# Shaping a minibinder for a tRNA nucleotidyltransferase-related protein

The target is a tRNA nucleotidyltransferase/poly(A) polymerase RNA and SrmB-binding domain-containing protein from environmental samples, possibly a single domain of it. Its binding site is mostly helical, mixing nonpolar side chains with charged arginines and glutamates.

Target sequence: MECGEMLERVSRERIGAEMQHILTGGNVGEIVAVMSESGTLERVLPGIRTTTEPAFGSDFVVNLAMLCSAEDDDGGALAEKLRGALVLAKEPLRAISFLHDAASASLLAEIGSLRRFKAAIPEAWQESFISYSEGLGRDLGGFRSALSSLEDLRAGNKPLVDGNMLVDATGLEPGPRMGRLKGWLHRVQVERDLSSSDEVLSLLRELDWNDSDHEEWLALSWP

Starting 64-residue minibinder: MSEEEKEYRLLLPVADDENGNPIILIEITEDNEVEVEATPEATEESIKRAEETGEKLLELLNKQ

Backbone model:
């Protein structure tokens, strides 16, 4: 068989389809171990550091994220490599990017962090993170139990303080600084389960928003 | 037939030449047979290893 004919049979699109089949089937861990030992895995995922030690499950995105969890690059760089290697759609790539960056996130069952996890992370990604972390051997006993016991936010996820309220309370003009302050107040609203705009506005007397660099203020995110 | 139906055929590149072009492929056919396809550059030893890899993969796929 000539090299050109061989290349036509193993397009990146075909390799991506084969990996989806493998990673959603049975015996995933044993199959990827054989692929690693034979050098096939390096061909399928060129330039990506892989590991076959995770406890693989049945979900393509979670399994692929676990397989690539040894990669030194951040989630964005990993996602770009996977786009080239397997021709994946944007949504799987964004999910893998999130999982990869979250791999070392603290699992301490601190209630403010748990509230941010539920409020800021799409529910599908919450489930994926748990499966991913368990497959990597992390101890989620406390985190999982605390998350399942977590009561809904009293005022939901929506910001209680809008731009007009902030202008009235601060004198700030619309712009990046005010947008960052809204995000910071929303983060603390969620962390503390605040339930009225008055409670949220009272944070302006507590947070150092006058003298600190607004580029350092964290919005509602997790971790 | 749906593109989403399971396929028993598996096609994997396992060896390259010095320029990174594939020289050996493992194929597991729809009849559950291992086929190894190689260019003239492939060594007999590398072809044998690819056949052994393919047989291991076939066995694991059939356990599903």
């Amino acid at each position: 068989m000539e090299c050109g004919e061989m290349l036509e049979r193993v397009s990146r699109e075909r390799i991506g389809a084969e990996m989806q089949h493998i990673l959603t089937g049975g015996n995933v861990g044993e199959i990827v171990a054989v692929m690693s030992e034979s050098g096939t895995l390096e061909r399928v995922l060129p330039g990506i550091r892989t590991t076959t030690e995770p406890a693989f499950g049945s979900d393509f995105v979670v399994n692929l994220a676990m397989l690539c969890s040894a990669e030194d690059d951040d989630g964005g760089a990993l996602a770009e490599k996977l786009r080239g290697a397997l021709v994946l759609a944007k949504e799987p790539l964004r999910a893998i990017s999130f999982l990869h960056d979250a791999a070392s996130a603290s699992l301490l069952a601190e209630i403010g962090s748990l509230r941010r996890f539920k409020a800021a992370i799409p529910e599908a990604w919450q489930e994926s993170f748990i499966s991913y972390s368990e497959g990597l051997g992390r101890d989620l006993g406390g985190f999982r139990s605390a998350l399942s016991s977590l009561e809904d936010l009293r005022a939901g996820n929506k910001p209680l303080v809008d731009g007009n309220m902030l202008v009235d309370a601060t004198g700030l003009e619309p712009g990046p600084r005010m947008g960052r302050l809204k995000g910071w107040l929303h983060r603390v609203q969620v962390e503390r389960d605040l339930s009225s705009s008055d409670e949220v506005l009272s944070l302006l007397r507590e947070l150092d928003w006058n003298d600190s660099d607004h580029e350092e203020w964290l919005a509602l995110s997790w971790p | 037939m749906s593109e989403e139906e399971k396929e028993y055929r598996l096609l994997l590149p396992v060896a390259d030449d010095e320029n990174g072009n594939p020289i050996i492929l493992i194929e597991i056919t729809e009849d559950n047979e291992v086929e190894v396809e190689a260019t003239p550059e492939a060594t007999e030893e590398s072809i044998k290893r690819a056949e052994e890899t393919g047989e291991k993969l076939l066995e694991l796929l059939n356990k599903q």

Every structure and binding outcome here is a computational prediction, and none comes from an assay. Each candidate is made from the running best and compared with it, and its swaps carry forward only if it does better.

## The binder's strands and nearby loop

How does L25I change binding to the target?

Result: It is predicted to leave binding as is. On the binder's second strand, isoleucine rests against target Met6 and Val10 just as leucine does, suggesting that either nonpolar shape suits this patch.

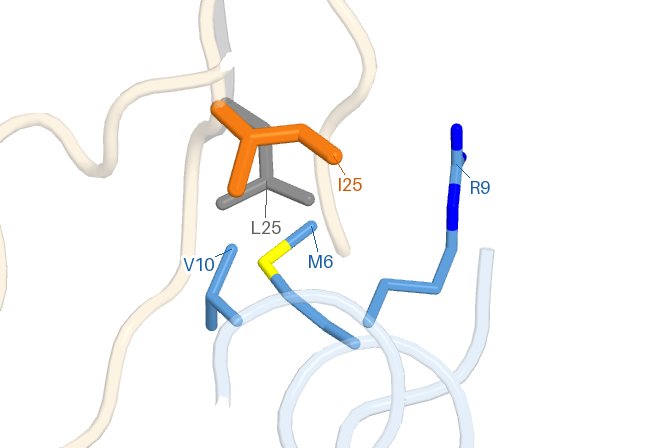
L25I beside target Met6, Arg9 and Val10, with the old side chain gray, the new one orange and target residues blue. The close-ups each come from a single predicted structure, whose polar contacts are dashed; a bond that most other predictions lack is treated as absent in the text.

Does V14F leave the binder's affinity intact?

Result: Predicted affinity actually increases, and this candidate becomes the running best. On the first strand, Val14 leans on target Thr40, whereas Phe14 makes a backbone hydrogen bond to target Arg43. Binder Pro13 also reaches target Val44, and binder Lys63 pairs with target Glu30, although binder Gln64 lets go of target Gly26. The benefit may come from how the strand sits rather than from the ring itself.

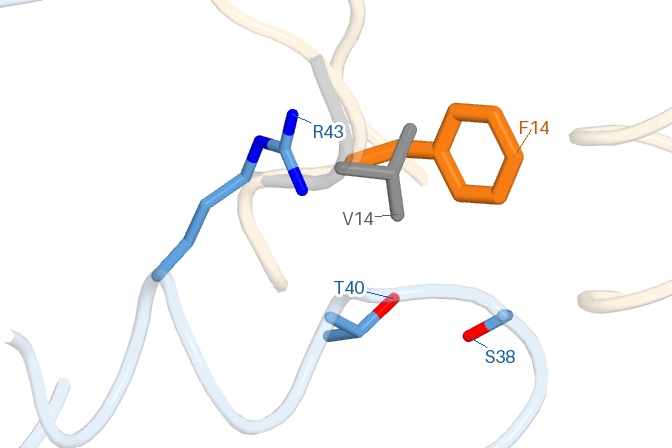
V14F with target Ser38, Thr40 and Arg43.

Is the T39S candidate an improvement over the running best?

Result: No, it is predicted to be on par. Thr39, in a binder loop, lies against target Met6, while the smaller serine only grazes Met1 and Met6. That contact appears to contribute little.

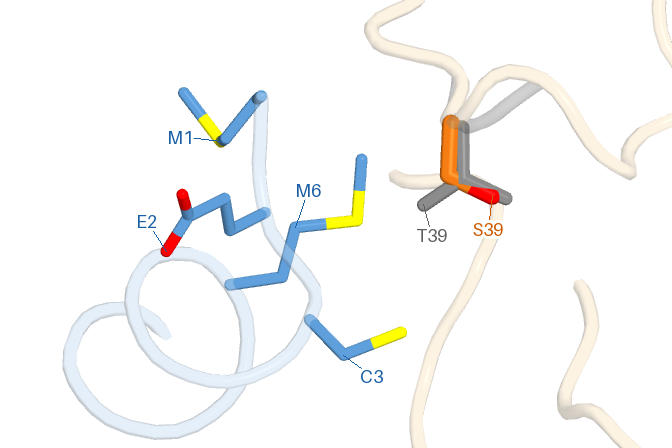
T39S near target Met1, Glu2, Cys3 and Met6.

Can I order L10D + F14V + I24S without worrying about losing binding?

Result: No, binding is predicted to drop sharply. On the first strand, Leu10 touches target Glu18 and Ile22. Aspartate loses Ile22 and puts a negative charge beside Glu18, which probably repels it. Val14 gives up the backbone bond to target Arg43, while second-strand position 24 only brushes target Met6 with either residue. No single swap can be assigned the loss.

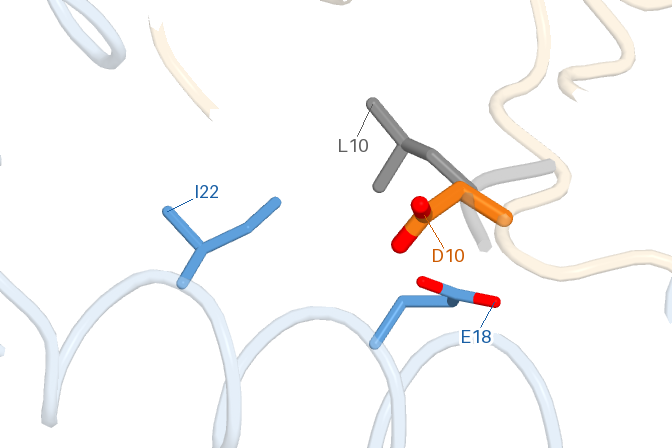
L10D beside target Glu18 and Ile22.

How would R9N + P13F + E37M change the interaction with the target?

Result: It would be expected to weaken it. First-strand Pro13 nestles among target Ile15, Arg43 and Val44, but phenylalanine meets Thr40 instead, and neighboring binder Phe14 loses its backbone bond. On the third strand, Met37 trades a salt bridge with target Arg9 for contact with Met6. Binder position 9 hardly reaches target Glu18 either way. A displaced strand and the lost charge pair are both plausible causes.

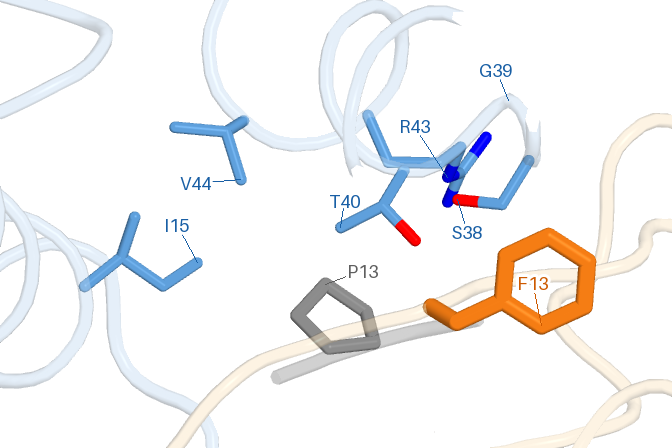
P13F among target Ile15, Thr40, Arg43 and Val44.

What does F14I do to binding?

Result: It leaves predicted binding as is, so Phe14 stays. Isoleucine keeps the backbone hydrogen bond to target Arg43, suggesting that this position does not need an aromatic ring.

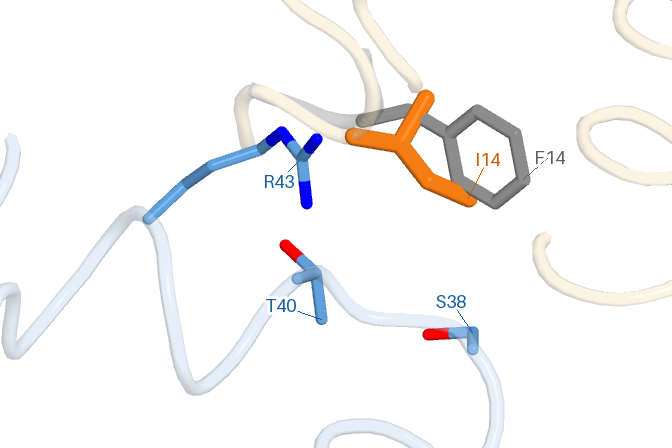
F14I with target Ser38, Thr40 and Arg43.

Does L11Y leave affinity intact?

Result: No, predicted affinity drops. First-strand Leu11 lies against target Arg9, Val10 and Arg14 and makes a backbone hydrogen bond to Glu18. Tyrosine touches Arg14 and Glu18 but loses the other contacts and the bond, perhaps because its rigid ring fits poorly here.

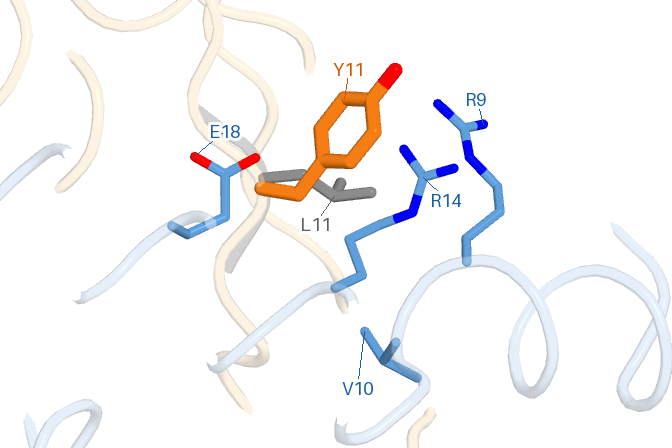
L11Y among target Arg9, Val10, Arg14 and Glu18.

## The binder's helix, ends and first strand

Is the K63Y candidate an improvement over the running best?

Result: No, computed binding is on par. Near the binder's C-terminus, Lys63 forms a salt bridge with target Glu30, whereas tyrosine only skims Asn27. This peripheral charge pair seems dispensable.

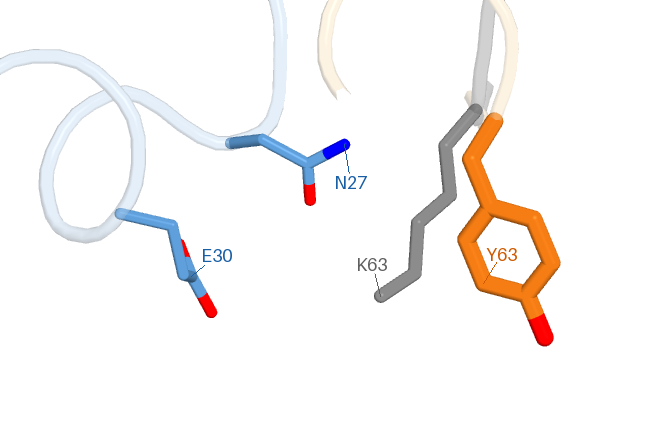
K63Y near target Asn27 and Glu30.

Can I order F14E + R49Q + L57W and expect to keep binding?

Result: No, predicted binding falls steeply. Beforehand, binder Phe14 bonds to target Arg43, while on the binder's helix Arg49 grazes target Ser38 and Leu57 sits against target Ile31 and Val34. This candidate cannot be placed reliably on the target, so there are no new contacts to explain the loss. Crowding by tryptophan and an unwelcome charge at position 14 are only possibilities.

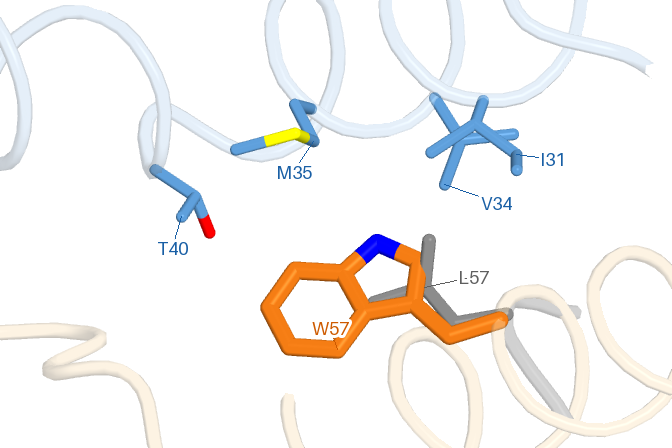
L57W with target Ile31, Val34, Met35 and Thr40.

How would S2H + L12E + P13A change the interaction?

Result: It would weaken the modelled interaction. First-strand Leu12 covers target Met35 and Thr40, whereas glutamate leaves them and approaches the similarly charged Glu18. Ala13 makes only glancing contacts where proline fits against target Ile15, Arg43 and Val44. Binder position 2 has no lasting contact either way, so the strand swaps are the likelier causes.

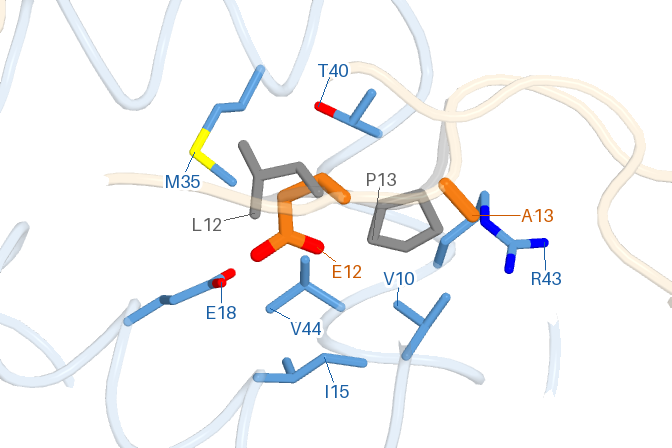
L12E + P13A with target Ile15, Glu18, Met35, Thr40, Arg43 and Val44.

Briefly, how does K6R change binding?

Result: It boosts predicted binding and joins V14F in the running best. Lys6, in the binder's N-terminal loop, has no stable partner. Arginine forms a salt bridge with target Glu18 and lies against His21, and binder Tyr8 gains a hydrogen bond to that same glutamate. Arginine's broad, flat charged group may help settle the loop against the target.

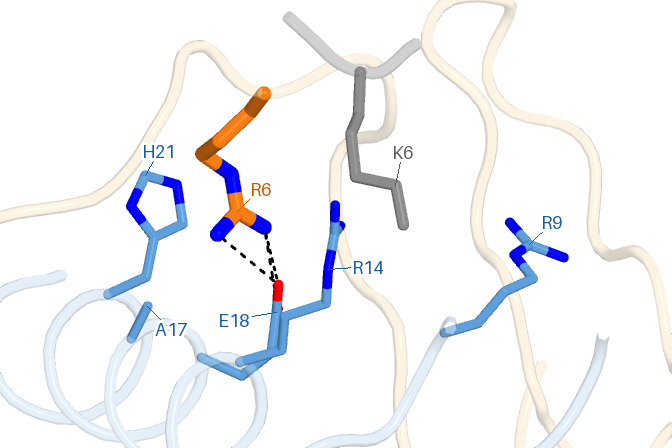
K6R near target Arg14, Glu18 and His21.

Does K48R leave affinity intact?

Result: Yes, predicted affinity is intact. Neither lysine nor arginine at this position on the binder's helix engages the target consistently, and the charge is unchanged. The swap is not kept.

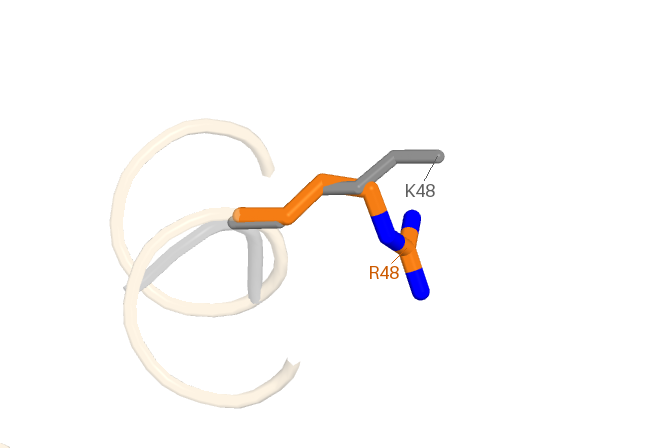
K48R, with no target residue close enough to be drawn.

## Around the target's arginines

Is the E37D candidate an improvement over the running best?

Result: No, it is predicted to be level with it. The shorter aspartate on the third strand still forms the salt bridge with target Arg9 and also touches Met1. Either acidic side chain appears to serve.

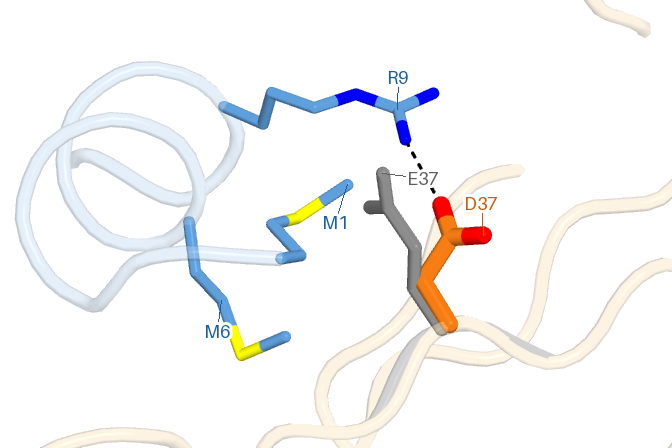
E37D with target Met1, Met6 and Arg9.

Can I order D16Y + N32D + K48R without worrying about losing binding?

Result: Yes, binding is expected to hold steady, so the running best stays. On the first strand, Tyr16 lies against target Arg43, which Asp16 now only grazes. Binder Pro13 also gains contact with that arginine, but binder Phe14 loses its backbone bond to it, so the changes may cancel. Binder positions 32 and 48 make no lasting target contact before or after.

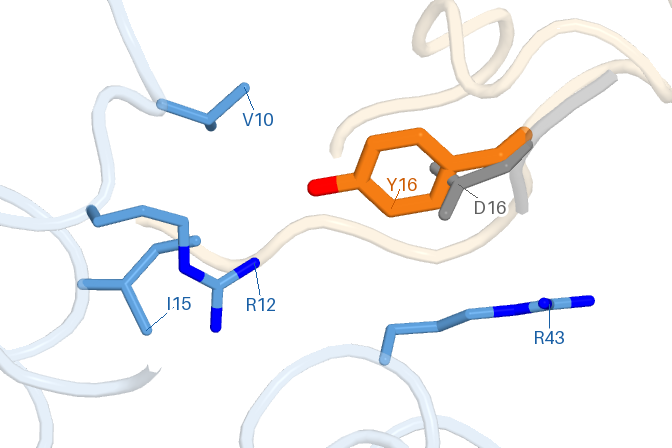
D16Y near target Val10, Arg12, Ile15 and Arg43.

How would Y8H + A15E + D16Y change the interaction?

Result: It would be expected to strengthen it, and all three swaps enter the running best. In the N-terminal loop, His8 keeps tyrosine's hydrogen bond to target Glu18 but not the one to Arg14. Binder position 15 scarcely meets target Arg43 as either alanine or glutamate. Binder Tyr16 and Pro13 again settle against that arginine, this time with Phe14's backbone bond preserved. That combination may explain the gain, but no swap is tested alone.

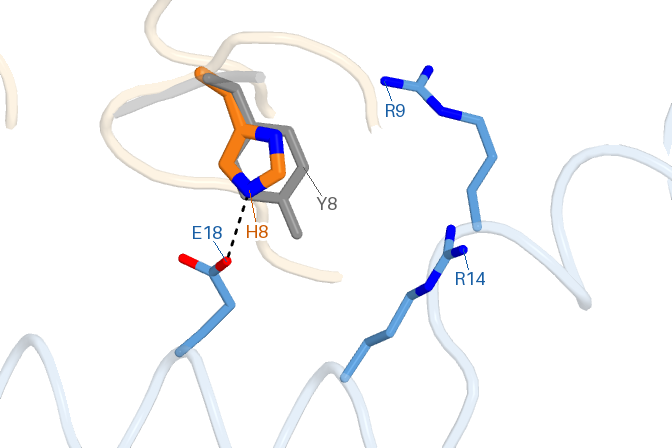
Y8H with target Arg9, Arg14 and Glu18.

What does L11G do to binding?

Result: It erodes predicted binding. Glycine keeps the backbone hydrogen bond to target Glu18 but loses leucine's contact with Arg9. The bond alone seems insufficient, and glycine's flexibility may also loosen the first strand.

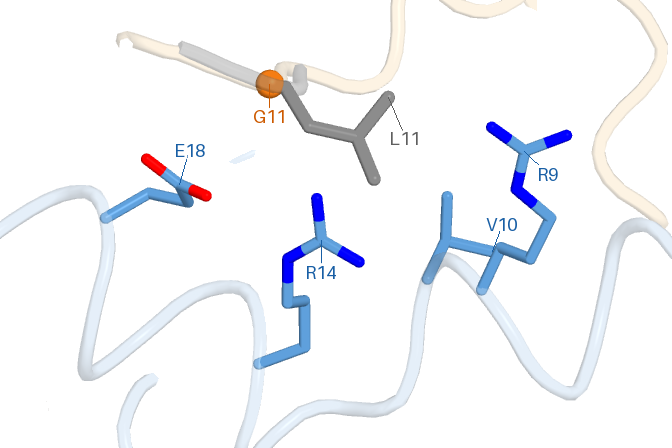
L11G among target Arg9, Val10, Arg14 and Glu18.

Does R6K + P13L + T39I leave affinity intact?

Result: No, predicted affinity drops greatly. Binder Pro13 fits among target Val10, Ile15, Arg43 and Val44, while leucine keeps only Val10 and adds Met6. In the loop, Ile39 meets target Glu2 instead of Met6. Binder position 6 has no steady contact here, even as arginine. Binder His8, Leu10 and Leu12 also lose contacts, suggesting that the first strand shifts, though the swaps' effects cannot be separated.

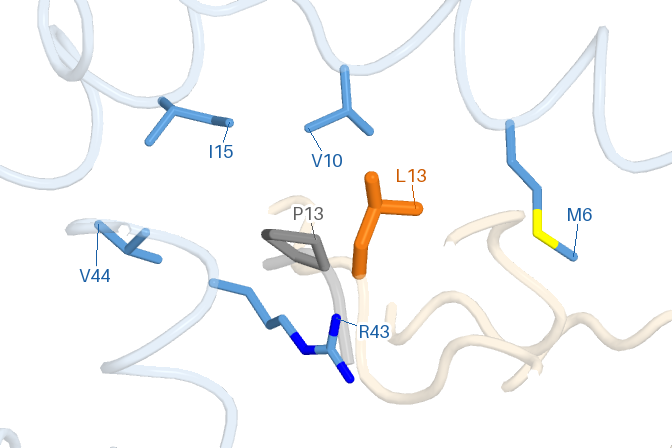
P13L among target Met6, Val10, Ile15, Arg43 and Val44.

## The whole interface

The best design overall carries K6R + Y8H + V14F + A15E + D16Y. It is predicted to bind far better than the start, and its interface is modelled with confidence.

Final sequence: MSEEEREHRLLLPFEYDENGNPIILIEITEDNEVEVEATPEATEESIKRAEETGEKLLELLNKQ

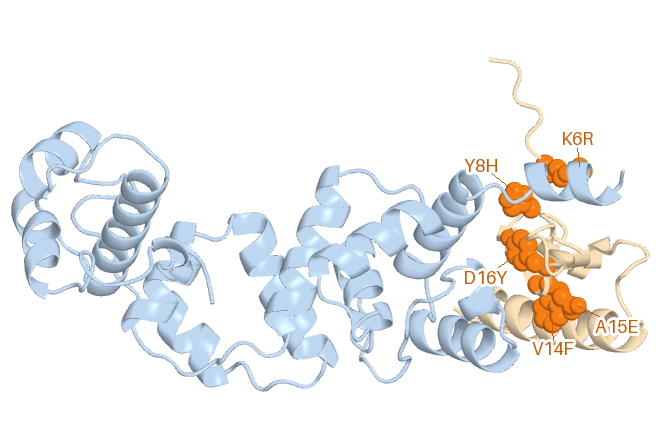
The final complex, with the target pale blue, the binder pale orange and side chains that differ from the start as orange spheres.

The predictions favor a largely nonpolar first strand: Leu10 against target Ile22, Leu11 against target Arg9, Leu12 over target Met35 and Thr40, and Pro13 among target Val10, Ile15, Arg43 and Val44. Backbone hydrogen bonds tie this strand to target Glu18 and Arg43. At binder position 14, phenylalanine does better than valine, and isoleucine does about as well as phenylalanine.

Around that strand, they favor arginine over lysine at position 6, although its contacts do not persist, and they support His8, Glu15 and Tyr16 as a set. Position 25 accepts leucine or isoleucine, and position 37 accepts either acid opposite target Arg9. On the binder's helix, Leu57 and Leu60 cover target Val34 and Ile31.

The predictions argue most directly against tyrosine or glycine at binder position 11. With less certainty, because those swaps come in groups, they also disfavor replacing Pro13, putting acids at positions 10 or 12 near target Glu18, and combining Glu14 with Gln49 and Trp57.